Engineer: The target is an Imm50 family immunity protein from Chromobacterium, and the starting design is a 91-residue minibinder.

Target sequence: MKIQKDIISNVFFLDKIYDGLWDRIWDDGVDLIRLEFSPMSDLLRFVIKVRKEPSAPPKKWVVCNYIHIMFVVQVPRNLKALQNEVISDDCNPIDLVIESSAEGYVSVVMSGGMDVSFSASAISVSEITPG

Starting binder: HSFEGDEEIEVELEEGETVEAYFNGDRNLLILHRTERGVTAALIDDRGTIAIFREFQDLKRALAEEYGASIERLSDDTFRIRARDLRVRRV

A model of the two together, with the target as the first chain:
């Protein structure tokens, strides 16, 4: 799993709840929860569950064992999606890669119960929800 | 704070600063953080959901429509916040 921090916008709040230890956020794995393509607005949204317990959660989070992260993706292109297995709402483990390409665009690849790939001009963190 | 309505506070952020604005009796929290690329903002609701805004107008709309509060951008790094029970701290 390789999730490149410097190409994702608005990561400050996510990084803070894991005490600035970006690479450790992904250690316990992630699940793909939802993927929505909105062609009229040229956006794609996807939600992952992050299994790693936050090390520095906000005080308002009374009990928090995991989080959900919503990413907003701008100008998604070459979207490919294949469901390999029957998946459930709360269990769809993936290997997630978010990195810059040699051409300078954002590349997103998901592998597992569902294979998803696309390129994009930008990606940002939009919501963080306690679990 | 004043009962006649909202309190109003202006904040100016230096690079690397984080400002926390508690309002509505500390039920809600607006966080502003200045990076070298600009100011990023998050709202934390009653359930603890952190909403992060790409566009200032979306933040302004959410505050006005869902929280009974307002924000004005006076410059790239200076904001005027108006809300009930408003208290601001730098982190």
């Amino acid at each position: 799993m390789k999730i490149q921090k410097d190409i994702i916008s608005n990561v400050f709040f996510l990084d803070k709840i894991y005490d600035g230890l970006w690479d450790r956020i992904w250690d316990d794995g992630v699940d793909l929860i939802r993927l929505e393509f909105s062609p009229m607005s040229d956006l794609l949204r996807f939600v992952i569950k992050v299994r790693k317990e936050p090390s520095a959660p906000p005080k308002k989070w009374v009990v928090c064992n995991y989080i959900h992260i919503m990413f907003v993706v701008q100008v998604p292109r070459n979207l490919k999606a294949l469901q390999n297995e029957v998946i459930s709402d709360d269990c769809n483990p993936i290997d997630l890669v978010i990195e810059s390409s040699a051409e300078g665009y954002v590349s997103v690849v998901m592998s597992g119960g569902m294979d998803v790939s696309f390129s994009a001009s930008a990606i940002s963190v939009s919501e963080i929800t306690p679990g | 704070h004043s009962f006649e309505g909202d309190e109003e506070i202006e904040v100016e952020l230096e690079e690397g600063e984080t400002v926390e604005a508690y309002f509505n009796g500390d039920r809600n929290l607006l966080i502003l953080h200045r990076t070298e690329r600009g100011v990023t903002a998050a709202l934390i609701d009653d359930r603890g959901t952190i909403a992060i805004f790409r566009e200032f107008q979306d933040l302004k709309r959410a505050l006005a429509e869902e929280y009974g509060a307002s924000i004005e951008r006076l410059s790239d790094d200076t904001f005027r916040i108006r809300a009930r029970d408003l208290r601001v701290r730098r982190v």

What is the site like?

Analyst: It combines a helical patch around target Phe12 and Phe13, another at Lys60 and Trp61, and a strand from Val125 to Pro130. Binder Ile50 and Ile52 pair with that strand through backbone hydrogen bonds, while binder Ile31, Thr40, Ala42 and Ile52 gather around target Phe13. All structures and outcomes here come from computation, with none measured experimentally.

Engineer: Each trial is compared with the incumbent, the best design so far. What does the binder loop replacement p.Arg54Trp do?

Analyst: Predicted affinity is about the same, so the starting design stays. Arginine skims target Asn10, Leu43, Val72, Gln74 and Ser124, while tryptophan just grazes Asn10. The large ring apparently finds little to settle against.

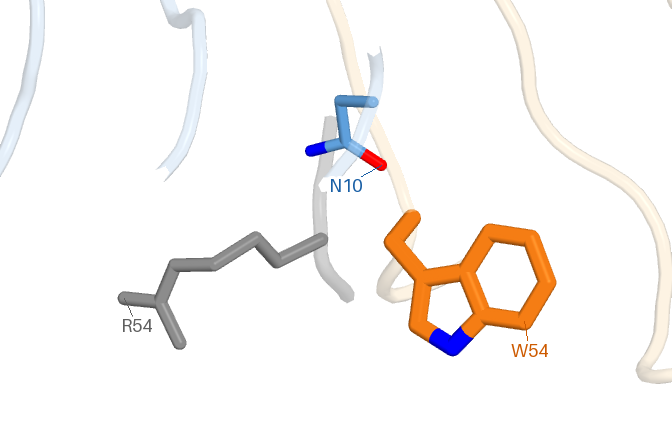
Replacement p.Arg54Trp near target Asn10, with the old binder overlaid on the new pose, the old side chain gray, the new orange and the target blue. In every panel, a dashed line is a polar contact in that particular model; the description keeps to bonds found in a majority of the models.

Engineer: And p.His33Tyr, in strand 3?

Analyst: It is predicted to bind worse. Either ring rests on target Phe12. Elsewhere, binder Arg54 gains a hydrogen bond to target Gln74, while binder Thr40 loses its bond to Asn10. The larger ring may shift how the sheet sits.

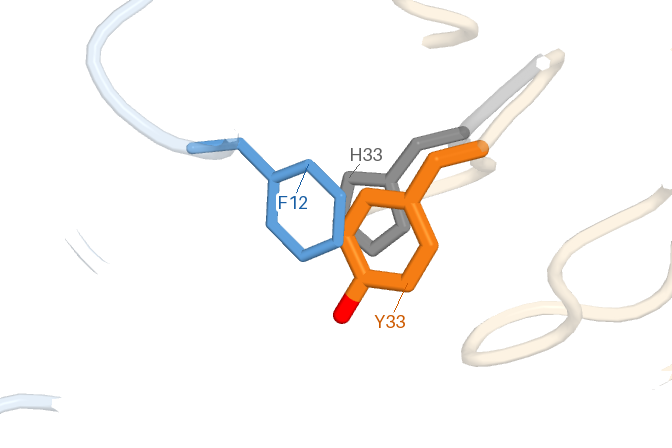
Replacement p.His33Tyr beside target Phe12.

Engineer: How about p.Arg27Ile/p.Ile52Gln/p.Arg54Tyr, spanning strands 3 and 5 and a loop?

Analyst: The set comes out behind in the prediction. Binder position 27 keeps its backbone bond to target Lys60, and Tyr54 only brushes target Gln74. Gln52 hydrogen-bonds to the target backbone at Asn10 and Val125 but gives up isoleucine's packing against Val125, Ser126 and Ile128. Binder Thr40 also loses its Asn10 bond. Reduced nonpolar contact is a plausible cause, though no replacement is isolated.

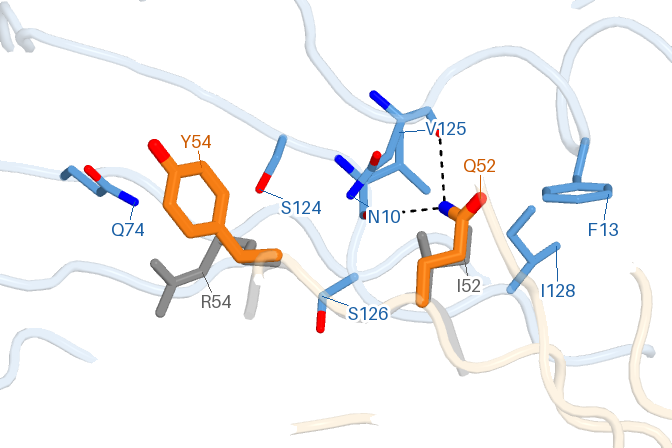
Replacements p.Ile52Gln/p.Arg54Tyr with target Asn10, Phe13, Gln74, Val125, Ser126 and Ile128.

Engineer: What happens with p.Ile44Asp, in strand 4?

Analyst: The modelled interaction gets much weaker. Isoleucine lies against target Lys60, which aspartate hardly reaches. Binder Thr49 gains contact with target Glu127, but binder Ile50 stops packing against Ile128 and Thr40 loses its Asn10 bond. An acid near lysine sounds attractive, yet this position probably needs to cover the lysine's hydrocarbon stem.

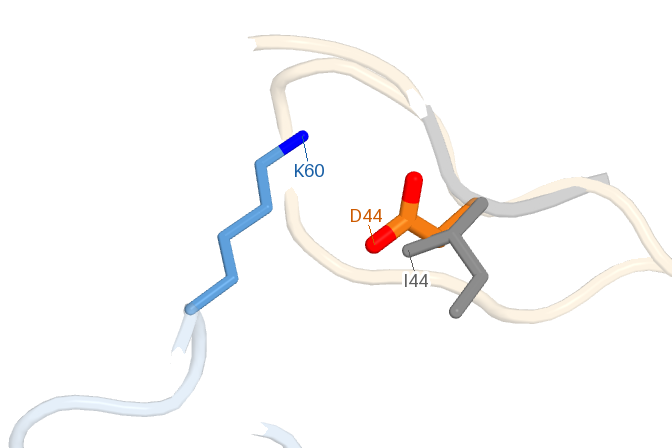
Replacement p.Ile44Asp beside target Lys60.

Engineer: What does p.Thr49Leu do in the loop before strand 5?

Analyst: It underperforms badly in silico. Threonine lightly touches the target strand from Glu127 to Pro130. With leucine, the binder cannot be placed reliably, so contacts cannot explain the loss.

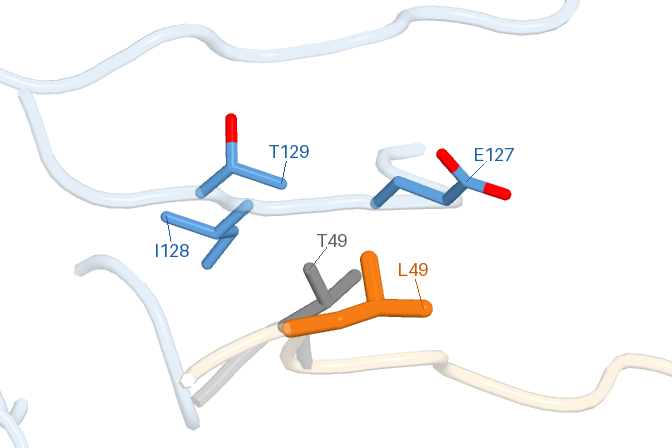
Replacement p.Thr49Leu with target Glu127, Ile128 and Thr129.

Engineer: And p.Ala41Phe/p.Ala42Ile/p.Ile44Trp, all in strand 4?

Analyst: Predicted affinity is far lower, and the binding arrangement is uncertain. In the incumbent, Ala41 grazes target Phe13, Ala42 sits against it, and Ile44 meets target Lys60. Enlarging all three may crowd the interface or disturb the fold, but none can be blamed individually.

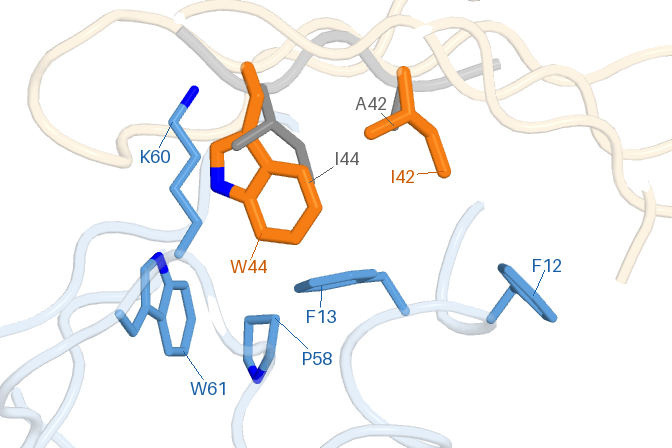
Replacements p.Ala42Ile/p.Ile44Trp with target Phe12, Phe13, Pro58, Lys60 and Trp61.

Engineer: How does p.Ile50Met fare in strand 5?

Analyst: It is predicted to bind better and becomes the incumbent. Methionine keeps isoleucine's contacts with target Trp61 and Ile128, including the backbone pairing, and also reaches Phe13 and Ile17. Binder Ile44 picks up target Pro58. A longer, flexible nonpolar chain seems to fill this hydrophobic patch more fully.

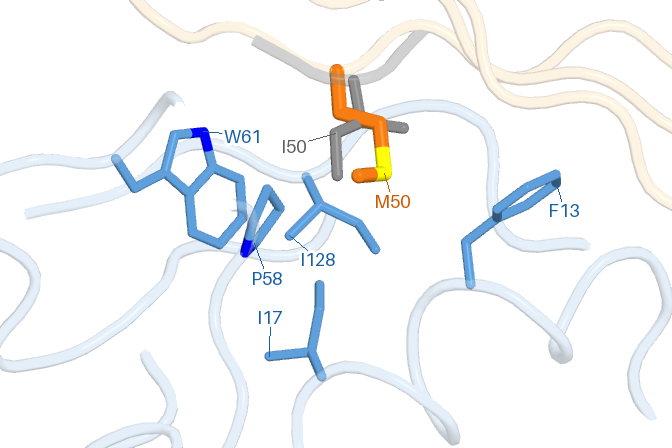
Replacement p.Ile50Met among target Phe13, Ile17, Pro58, Trp61 and Ile128.

Engineer: What about p.Tyr22Phe, in strand 2?

Analyst: The prediction is essentially level, so tyrosine stays. It has only glancing contact with target Lys59 and Lys60, as phenylalanine does with Lys59. The hydroxyl appears to contribute little.

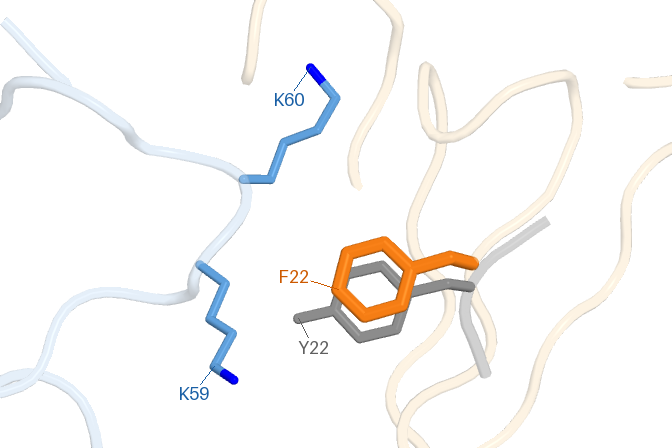
Replacement p.Tyr22Phe near target Lys59 and Lys60.

Engineer: And the charge reversal p.Arg27Glu, in strand 3?

Analyst: Predicted affinity hardly moves, and arginine is retained. Both residues bond to target Lys60 through their own backbone, which may be why the charge matters so little.

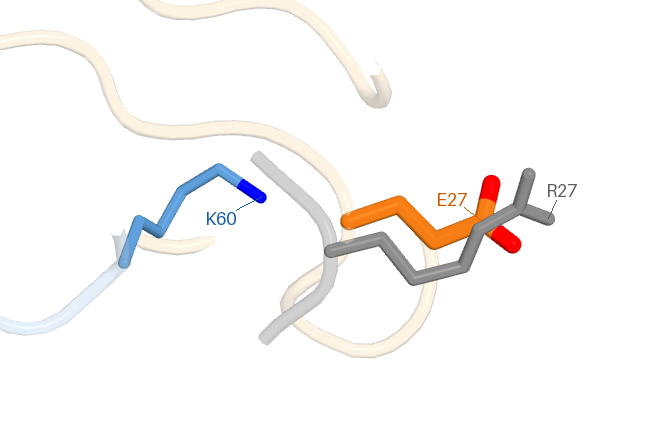
Replacement p.Arg27Glu beside target Lys60.

Engineer: What comes of p.Asp45Leu/p.Thr49Ser/p.Ala51Pro, in strand 5 and the loop before it?

Analyst: This trial comes out far behind in the prediction. Binder Thr49 rests on target Glu127 in the incumbent, whereas serine only skims that strand. Positions 45 and 51 remain marginal contacts, and binder Asp26 gains a backbone bond to target Lys60. Proline often distorts strands and may do so here, but the three effects cannot be separated.

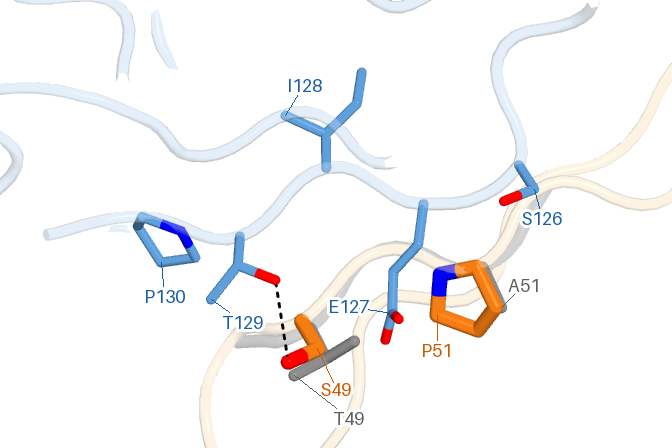
Replacements p.Thr49Ser/p.Ala51Pro along target Ser126 to Pro130.

Engineer: How about p.Ala51Arg, in strand 5?

Analyst: It outperforms the incumbent in silico and is carried forward with Met50. Like alanine, arginine only brushes target Ser126 and Glu127. The gains lie elsewhere: binder Thr49 hydrogen-bonds to target Thr129, and the backbone of binder Asp26 to Lys60. A positive charge near Glu127 might help, but the direct contacts do not establish that.

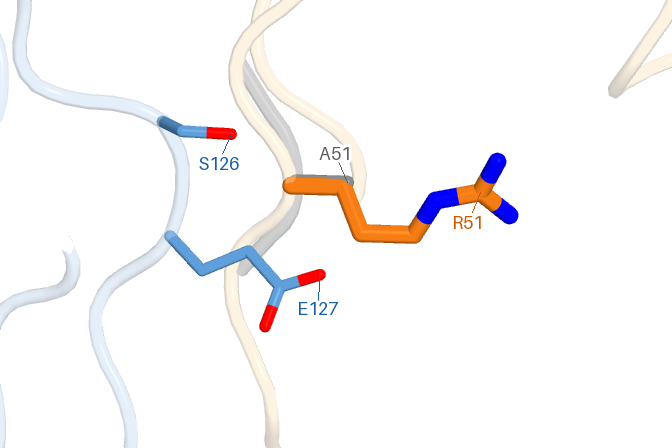
Replacement p.Ala51Arg near target Ser126 and Glu127.

Engineer: What does p.Thr40Glu do in strand 4?

Analyst: The modelled interaction is about as strong as before, so the incumbent stands. Glutamate keeps threonine's contact with target Phe13 and adds a hydrogen bond to the backbone of Phe12. The cost of drawing a carboxylate out of water may offset that bond.

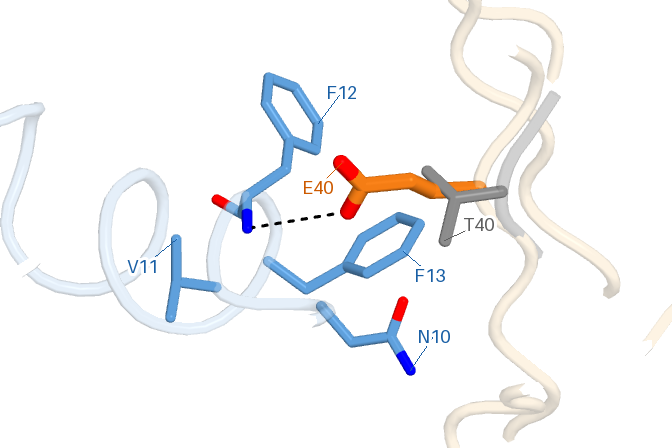
Replacement p.Thr40Glu with target Asn10, Val11, Phe12 and Phe13.

Engineer: And p.Met50Glu, in strand 5?

Analyst: It is predicted to bind far worse. In this incumbent, methionine lies against target Phe13 and Ile128 and pairs with the Ile128 backbone. Glutamate does the same, so the likely explanation is chemical: burying a charge among nonpolar side chains is costly.

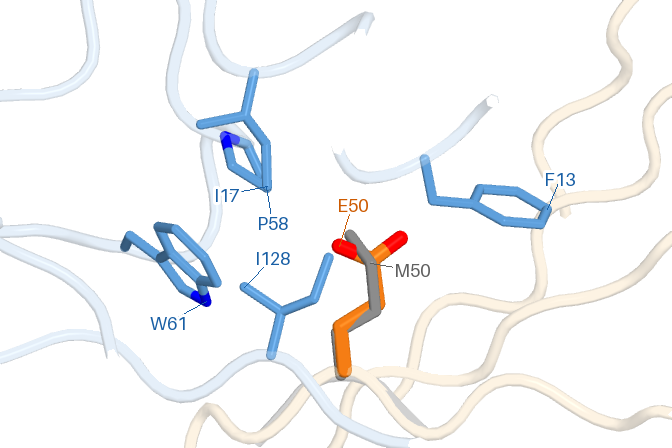
Replacement p.Met50Glu among target Phe13, Ile17, Pro58, Trp61 and Ile128.

Engineer: What about p.Ser2Asn/p.Thr35Asp/p.Thr40Glu, in two loops and strand 4?

Analyst: The set roughly ties in the prediction and is not kept. Binder positions 2 and 35 have no lasting target contact before or after. Glu40 touches target Asn10 and Phe13 and again bonds to the Phe12 backbone. Binder Met50 gains contact with target Trp61, and binder Arg51 with Glu127, but Asp26 loses its Lys60 bond and Thr49 its hold on Glu127 and Thr129. These shifts may cancel.

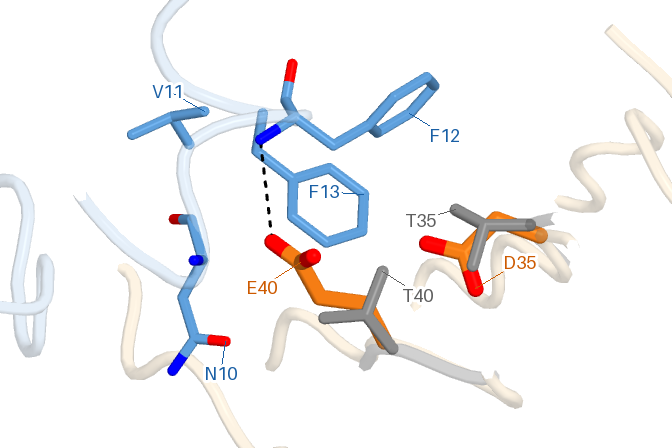
Replacements p.Thr35Asp/p.Thr40Glu with target Asn10, Val11, Phe12 and Phe13.

Engineer: How does p.His33Leu fare in strand 3?

Analyst: Predicted affinity is much lower. Histidine leans on target Phe12, whereas leucine meets Phe13. Binder Thr35 takes up contact with Phe12, and Thr49 loses its bond to target Thr129. Since tyrosine also falls behind, the position seems to prefer a compact, polar ring.

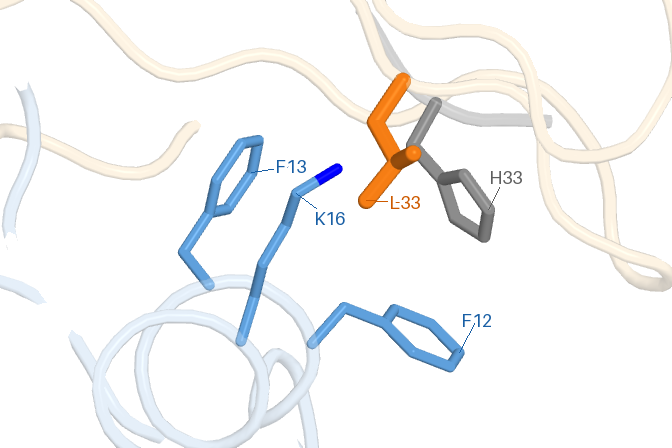
Replacement p.His33Leu with target Phe12, Phe13 and Lys16.

Engineer: And p.Met50Phe, in strand 5?

Analyst: The modelled interaction gets weaker. Phenylalanine retains target Phe13 and Ile128 and adds Pro58 and Trp61. However, binder Ile44 loses Pro58, while binder Asp26 and Leu29 lose their contacts with Lys60. The rigid ring may make room for itself at the expense of the surrounding interface.

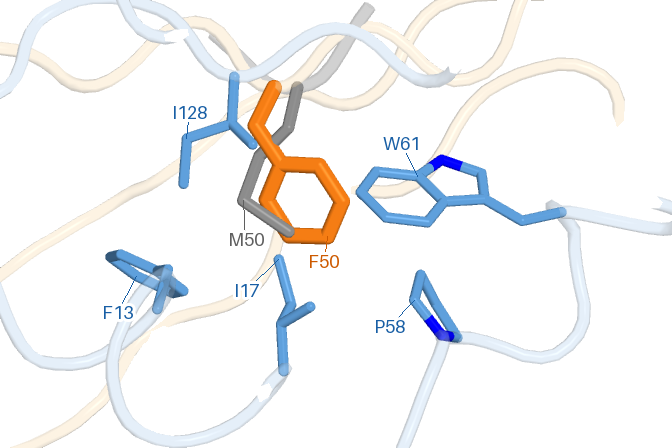
Replacement p.Met50Phe among target Phe13, Ile17, Pro58, Trp61 and Ile128.

Engineer: What happens with p.Glu15Pro/p.Thr40Glu/p.Gly48Arg, in two loops and strand 4?

Analyst: The set comes out ahead in the prediction, and all three replacements enter the incumbent. Binder Arg48 keeps glycine's backbone bond to target Trp61, adds hydrogen bonds to the backbones of Trp61 and Val63, and lies against Pro130. Binder position 15 has no persistent target contact either way, and position 40 stays against Phe13. Arginine's long reach and hydrogen-bond donors offer a plausible explanation, since p.Thr40Glu alone is neutral, but no trial separates it from its companions.

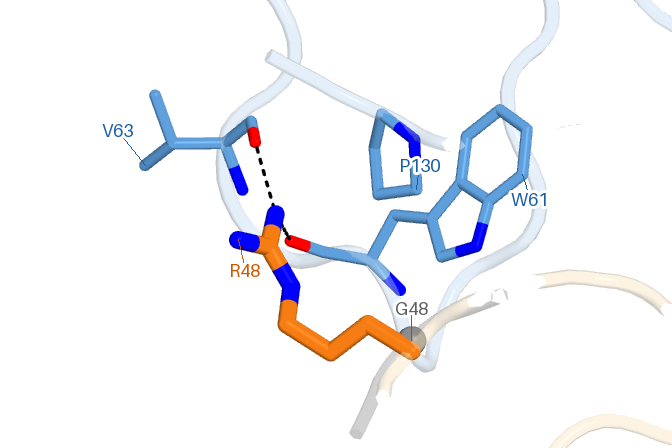
Replacement p.Gly48Arg with target Trp61, Val63 and Pro130.

Engineer: What does p.Tyr22Arg do in strand 2?

Analyst: It is predicted to bind about equally well, so tyrosine remains. Neither residue engages the target consistently. Binder Glu40 gains a bond to the target Phe12 backbone, again without evident benefit.

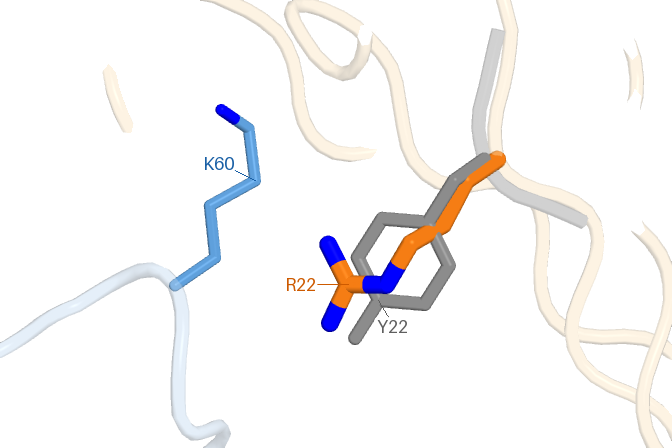
Replacement p.Tyr22Arg with target Lys60.

Engineer: Which design is best overall?

Analyst: The one carrying p.Glu15Pro/p.Thr40Glu/p.Gly48Arg/p.Ile50Met/p.Ala51Arg. It is predicted to bind far better than the start, with a confidently modelled interface.

Final binder: HSFEGDEEIEVELEPGETVEAYFNGDRNLLILHRTERGVEAALIDDRRTMRIFREFQDLKRALAEEYGASIERLSDDTFRIRARDLRVRRV

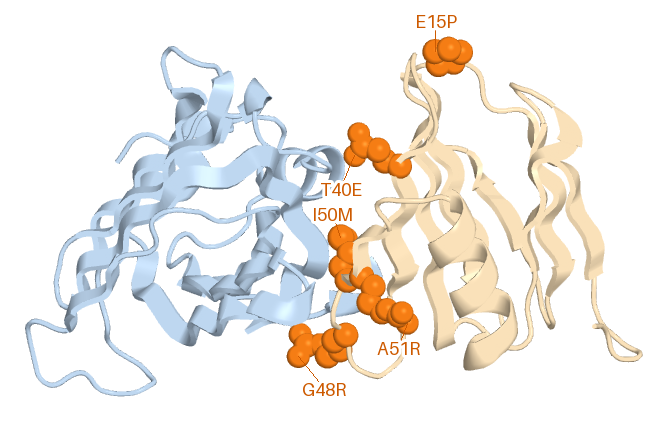
The whole final complex, with the target pale blue, the binder pale orange and side chains that differ from the start as orange spheres.

Engineer: So what does this target want from a binder?

Analyst: The predictions favor a sheet that pairs with the target backbone at Ser126 and Ile128 and surrounds target Phe13 with mostly nonpolar side chains, including binder Ile31, Ala42, Met50 and Ile52. At binder position 50, flexible methionine does better than isoleucine, phenylalanine or glutamate. Histidine is preferred at 33, against target Phe12, and isoleucine at 44, against target Pro58 and Lys60.

Around that core, they favor threonine at binder 49, beside target Glu127 and Thr129, and arginine at 51. Arginine at 48 reaches the target backbone at Trp61 and Val63, though its support comes from a combined trial. Binder positions 22, 27, 40 and 54 tolerate the single replacements tried.

The predictions disfavor acids at 44 and 50, leucine at 33 or 49, and larger rings at 33 and 50. Less certainly, because the replacements come in groups, they argue against extra bulk across 41, 42 and 44, proline at 51 and glutamine at 52. Above all, they favor adding contacts while preserving the strand pairing and the nonpolar core.